The target is a DUF4279 domain-containing protein from Luteibacter.

Target sequence: MTISVSLRIFSQDLTAADIVASLNLTPTRQWTKGEIRTAPSGRVLDGVWENTYVTFRLMDGQRIGLADALSSCVRQLDHLASVLDKLRQRGAKTELFVGWFLDKDGGDALPSDLLVALSNLGLDLSLDVYTADTHSKAHP

Starting binder: SEEEQRRIRRVVFKLLEQGVTDEADFLAVVAEYLPPGLQAAALAIFRRLVARRERAEARRERRRGR

A model of the two together, with the target as the first chain:
Amino acid sequence: MTISVSLRIFSQDLTAADIVASLNLTPTRQWTKGEIRTAPSGRVLDGVWENTYVTFRLMDGQRIGLADALSSCVRQLDHLASVLDKLRQRGAKTELFVGWFLDKDGGDALPSDLLVALSNLGLDLSLDVYTADTHSKAHP
Amino acid sequence: SEEEQRRIRRVVFKLLEQGVTDEADFLAVVAEYLPPGLQAAALAIFRRLVARRERAEARRERRRGR
């Protein structure tokens, strides 16, 4: 199994530049509300973005368990607790976006001190689980 | 194949991570990442994940009063 994790920030009131400057992290993807929409490749899409969005990749395809991955991300972000809180005070939504890739049945236990640490950072946990079972059996 | 399934899942994750959450946007861009034979499987995964997330977010919005 592998895990990827990103920090994602959504806002109706801030610019992507404000968010990036506040966190001093290198973004993977960003846009500001009202800008012309583009695909990740840069191709122009219809309309404008209706929110501000910034994502920062913390972990990409690591062969570790969910609890270890989240603990690593908490440690990586611990010094930003105050900045994240100020962003939320201005209406931003902050989350860890997790891709959990399972080859077979599996799981992990999230210890309570990890859950407290996530809560202290004010991070929602968005967890997308990818399995090799029946819903991955699309016909050719 | 298991390789194809891993590739499909990785592409779906990367597009979601990069903010592609609208199905029309996904359909517009998926050909840039996957050959035609894999696109239907990718769309099926995308639809399931997006539908689940939208229901969860709607529930949170009602609780927050916004």
């Amino acid at each position: 199994m592998t895990i990827s994790v990103s920090l994602r920030i959504f806002s109706q009131d801030l610019t992507a530049a404000d968010i990036v400057a506040s966190l001093n992290l290198t973004p993977t993807r960003q846009w500001t509300k009202g800008e012309i929409r583009t695909a990740p490749s840069g191709r122009v899409l219809d309309g404008v973005w209706e929110n501000t969005y910034v994502t920062f990749r913390l972990m990409d395809g690591q062969r570790i368990g969910l609890a270890d991955a989240l603990s690593s991300c908490v440690r990586q972000l611990d010094h930003l607790a105050s900045v994240l809180d100020k962003l939320r005070q201005r209406g931003a939504k902050t989350e860890l976006f997790v891709g959990w890739f399972l080859d077979k049945d599996g799981g992990d236990a999230l210890p309570s001190d990890l859950l407290v640490a996530l809560s202290n950072l004010g991070l929602d946990l968005s967890l997308d689980v990818y399995t090799a079972d029946t819903h991955s059996k699309a016909h050719p | 194949s298991e390789e194809e399934q891993r590739r499909i899942r990785r592409v779906v994750f990367k597009l979601l991570e990069q903010g592609v959450t609208d199905e029309a946007d996904f359909l517009a861009v998926v050909a840039e990442y996957l050959p035609p034979g894999l696109q239907a499987a990718a769309l099926a995964i995308f639809r399931r994940l997006v539908a689940r997330r939208e229901r969860a977010e709607a529930r949170r919005e009602r609780r927050r009063g916004r």

All structures and binding effects here are computed predictions, with no experimental measurement behind them.

## Step 1: Glu17 and Gln18

With tryptophan in place of Glu17 and glutamate in place of Gln18, the binder scores far below the starting design, which remains the template. No reliable bound arrangement emerges. In the template, these first-helix residues meet target Arg57 and Arg29 respectively; losing Glu17's salt bridge may contribute.

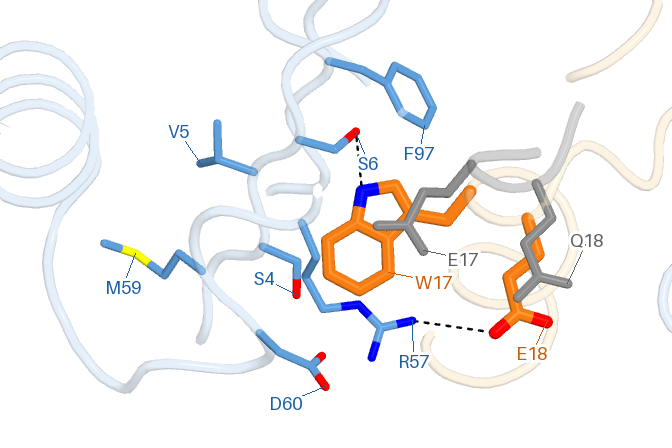
Tryptophan at 17 and glutamate at 18 near target Ser6, Arg57 and Phe97, with old side chains gray, new ones orange and target residues blue. These views use one predicted model apiece and draw its polar contacts as dashes; the description keeps to bonds found in a majority of the models.

## Step 2: Gln18 and Ala28

Asparagine in place of Gln18 and tyrosine in place of Ala28 are expected to make a far weaker binder. Its placement is uncertain, but the shorter amide might fit target Arg29 and Pro40 poorly, or the second-helix tyrosine might crowd target Arg43.

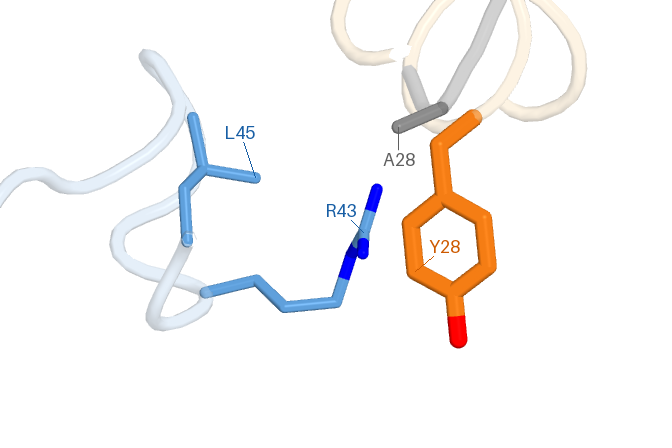
Tyrosine at 28, overlaid on the template's pose, beside target Arg43 and Leu45.

## Step 3: Glu17 and Glu61

Arginine in place of Glu17, with aspartate in place of Glu61, scores far below the template. The variant has no dependable docking position. Since Glu61 has no lasting contact, the likelier cause is the charge reversal facing target Arg57.

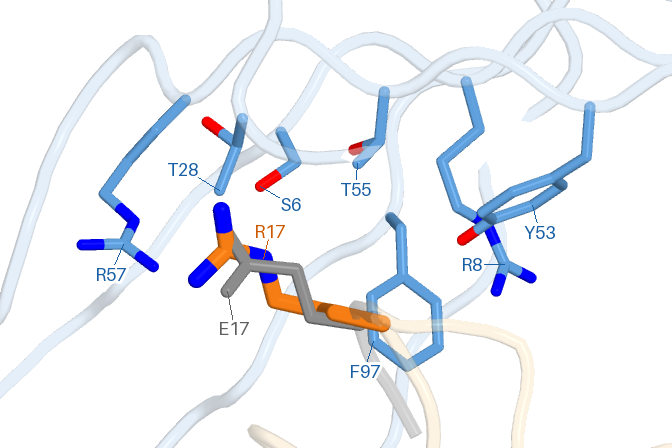
Arginine at 17, overlaid on the template's pose, near target Ser6, Tyr53 and Arg57.

## Step 4: Leu16 and Glu61

A weaker binder is expected from tyrosine in place of Leu16 and glutamine in place of Glu61. Tyr16 still rests against target Phe97 but loses the backbone hydrogen bond to target Arg8. Binder Val12 and Leu49 come away from target Tyr130, suggesting that the larger ring disturbs nearby packing.

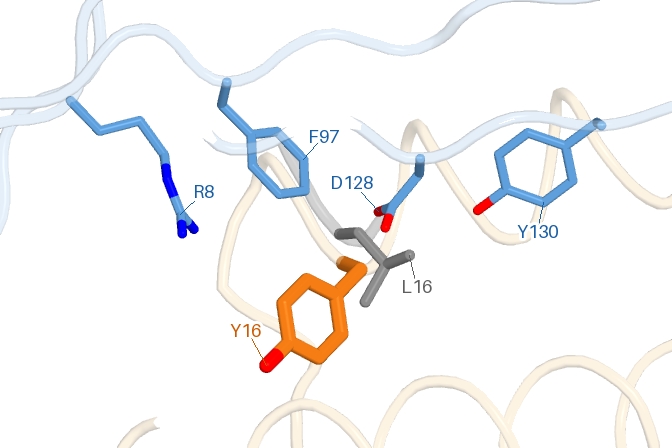
Tyrosine at 16 among target Arg8, Phe97, Asp128 and Tyr130.

## Step 5: Phe13 and Ala28

Aspartate in place of Phe13 and glutamate in place of Ala28 together score far below the template. No convincing complex is predicted. Phe13, on the first helix, normally nestles against target Phe97, Gly99, Phe101 and Tyr130, a largely nonpolar surface that probably cannot compensate for burying a carboxylate.

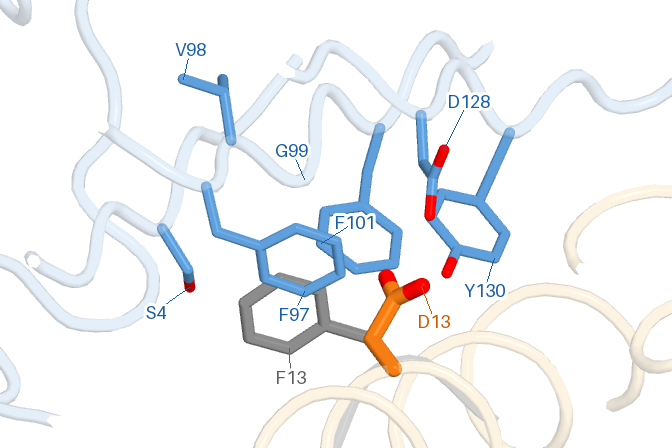
Aspartate at 13, overlaid on the template's pose, facing target Phe97, Phe101 and Tyr130.

## Step 6: Leu16 and Ala28

With arginine in place of Leu16 and aspartate in place of Ala28, the design is expected to be a stronger binder and becomes the template. Arg16 preserves the packing against target Phe97 while reaching target Asp128 for a salt bridge. Asp28 adds another with target Arg43, and binder Phe13 gains a backbone hydrogen bond to target Tyr130. Either new charge pair could explain the gain.

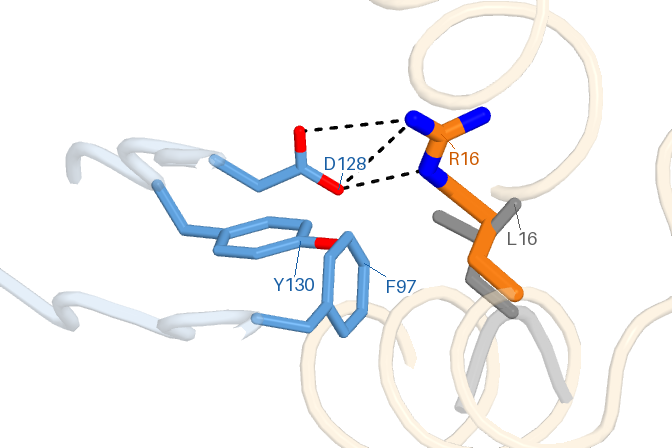
Arginine at 16 with target Phe97, Asp128 and Tyr130.

## Step 7: Val20 and Arg53

Threonine in place of Val20, paired with lysine in place of Arg53, scores below the new template. Loop residue 20 lets go of target Pro40. On the third helix, Lys53 loses arginine's bonds to target Ser126, Leu127 and Asp128, suggesting that positive charge alone is insufficient.

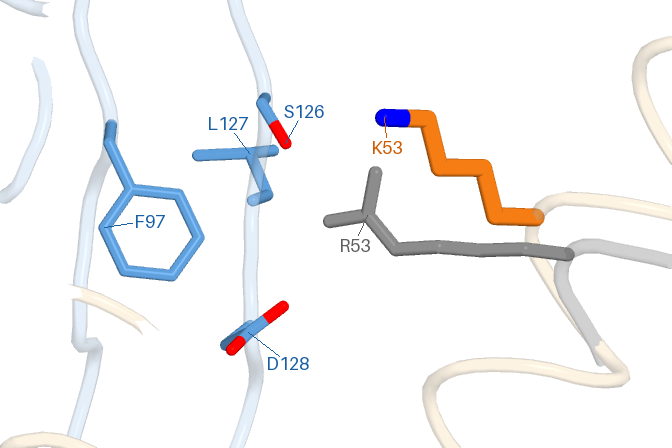
Lysine at 53 near target Ser126, Leu127 and Asp128.

## Step 8: Gln18 and Leu49

Serine in place of Gln18 and proline in place of Leu49 are expected to give a weaker binder. Ser18 keeps its backbone hydrogen bond to target Arg29 but no longer packs against it. Pro49 gives up target Asp128 and Tyr130, and may also distort the third helix.

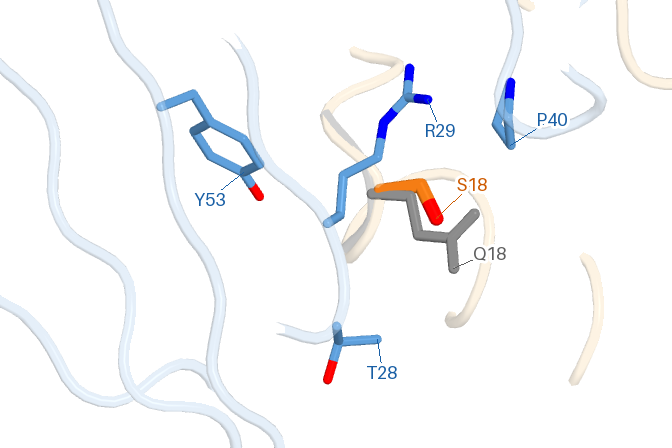
Serine at 18 beside target Arg29 and Pro40.

## Step 9: Glu17 and Arg53

The variant with asparagine in place of Glu17 and leucine in place of Arg53 scores below the template. Asn17 hydrogen-bonds to target Ser6 and Thr55, but the neutral replacements forfeit salt bridges with target Arg57 and Asp128, which those hydrogen bonds apparently cannot offset.

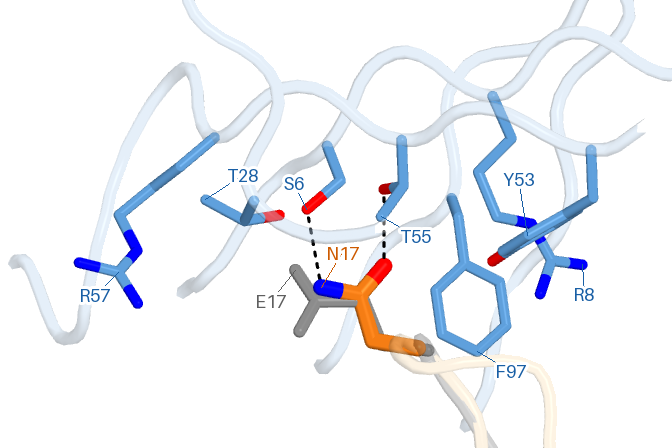
Asparagine at 17 among target Ser6, Thr55 and Arg57.

## Step 10: Glu2 and Gly19

Histidine in place of Glu2 and serine in place of Gly19 yield a predicted weaker binder. Position 2 stays unengaged. Ser19 packs more closely against target Trp31 and Tyr53, yet neighboring Gln18 loses its backbone hydrogen bond to target Arg29. The loop may need glycine's conformational freedom.

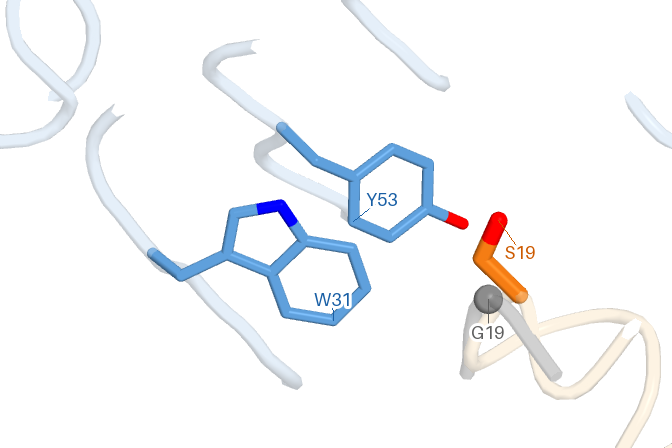
Serine at 19 beside target Trp31 and Tyr53.

## Step 11: Arg9 and Glu32

With leucine in place of Arg9 and threonine in place of Glu32, the design scores below the template. Leu9 retains the first helix's packing against target Phe101 and Tyr130 but cannot hydrogen-bond to the backbone of target Thr131. On the second helix, Thr32 loses target Ser41 and Arg43. Both polar losses could matter.

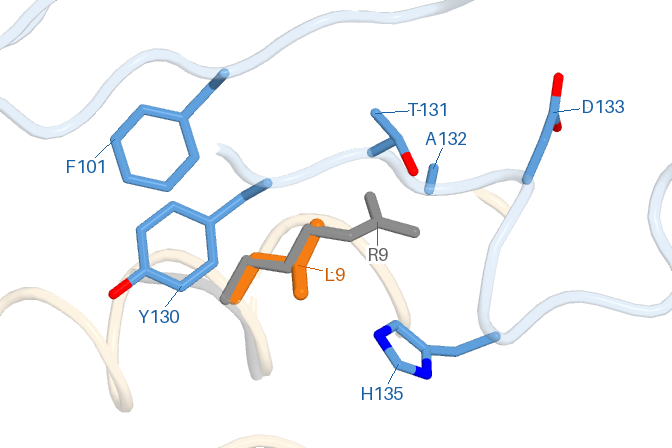
Leucine at 9 near target Phe101, Tyr130 and Thr131.

## Step 12: Glu32 and Arg53

A weaker binder is expected with lysine in place of Glu32 and methionine in place of Arg53. Lys32 touches target Ser41 but cannot pair with target Arg43, while Met53 only grazes arginine's former partners. Length seems a poor substitute for matching polar groups.

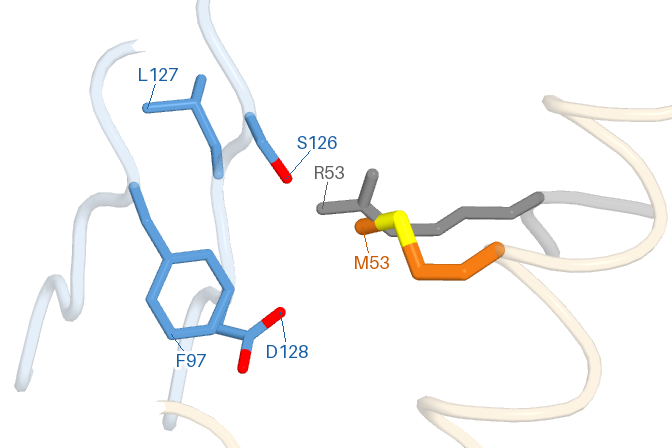
Methionine at 53 alongside target Ser126, Leu127 and Asp128.

## Step 13: Val29 and Leu49

Threonine in place of Val29, together with tyrosine in place of Leu49, scores below the template. Both keep their packing partners, and Tyr49 adds a hydrogen bond to the backbone of target Val129. Binder Phe13 loses its backbone bond to target Tyr130, but the contacts do not clearly explain the result.

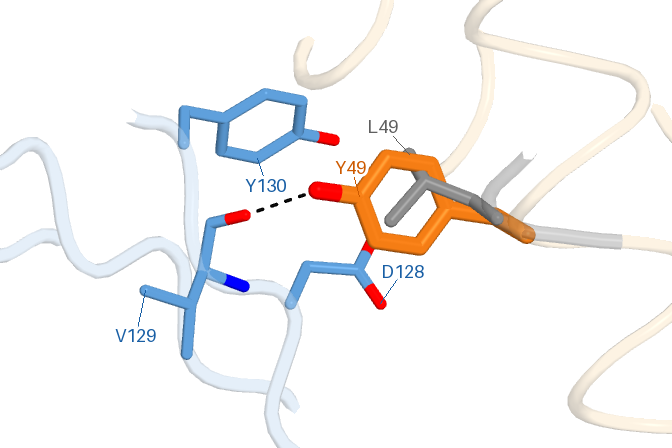
Tyrosine at 49 with target Asp128, Val129 and Tyr130.

## Step 14: Tyr33 and Arg53

The design carrying serine in place of Tyr33 and phenylalanine in place of Arg53 is expected to be a weaker binder. Tyr33 only brushes the target, so suspicion falls on Phe53, which lies against target Ser126 without any of arginine's polar bonds.

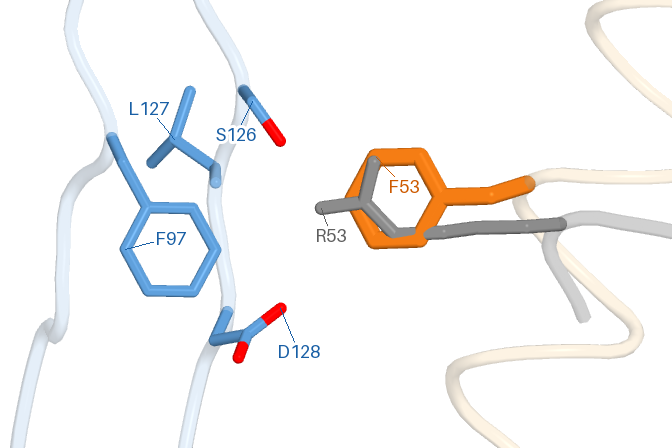
Phenylalanine at 53 near target Phe97, Ser126 and Asp128.

## Step 15: Phe13 and Arg16

Tyrosine in place of Phe13 and histidine in place of Arg16 together score below the template. Tyr13 covers the same patch but loses the backbone hydrogen bond to target Tyr130. His16 trades the salt bridge with target Asp128 for a hydrogen bond. Either change may be responsible.

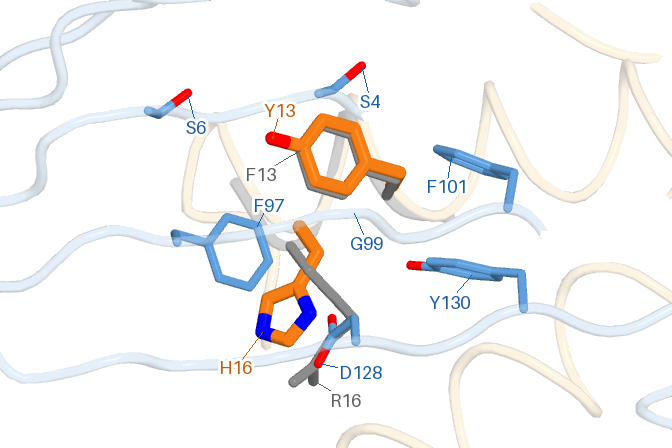
Tyrosine at 13 and histidine at 16 against target Phe97, Phe101, Asp128 and Tyr130.

## Step 16: Asp22 and Arg52

With arginine in place of Asp22 and alanine in place of Arg52, the design scores above the template and is carried forward. Direct contacts offer no explanation: loop residue Arg22 approaches the like-charged target Arg37, and position 52 has no steady partner before or after. The effect may be indirect, as binder Arg53 shifts its salt bridge from target Asp128 to Glu95.

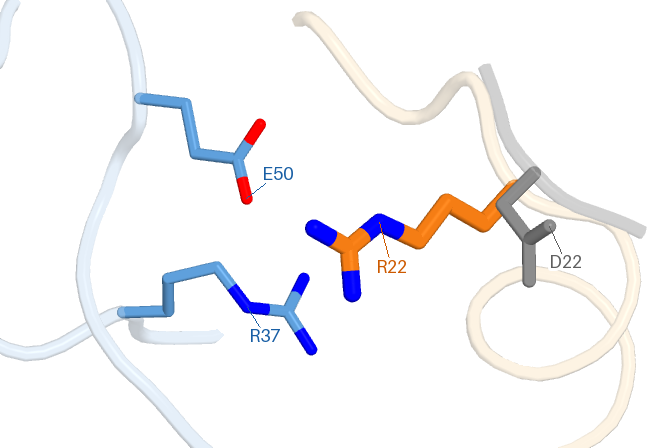
Arginine at 22 near target Arg37 and Glu50.

## The resulting design

The best design combines Arg16, Arg22, Asp28 and Ala52, and is expected to be a far stronger binder than the start.

Final binder: SEEEQRRIRRVVFKLREQGVTREADFLDVVAEYLPPGLQAAALAIFRRLVAARERAEARRERRRGR

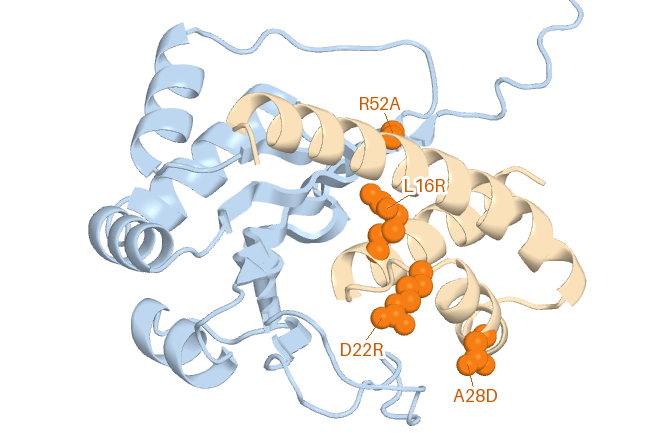
The final complex, with the target pale blue, the binder pale orange and side chains that differ from the start as orange spheres.

## What this target wants

The predictions favor a nonpolar center surrounded by matched charges, although paired replacements leave each residue's share an inference. At the center, binder Phe13 meets target Phe97, Phe101 and Tyr130, with aliphatic Val12, Ile45 and Leu49 of the binder also covering that tyrosine. Binder Gln18, Val20 and Val29 pack around target Pro40, and glycine appears to suit position 19.

Acidic side chains are favored at binder position 17, facing target Arg57, and at 28 and 32, facing target Arg43; binder Asp25, never varied, pairs with target Arg37. Arginine is favored at 9 for packing and hydrogen bonding, at 16 to span target Phe97 and Asp128, and at 53 to reach target Ser126 and a nearby carboxylate.

The predictions disfavor designs that put charge at 13, remove the acid at 17 or 32, introduce rings at 16, or exchange Arg53, even for lysine. Added contacts also warrant caution when they come at the cost of an existing backbone hydrogen bond.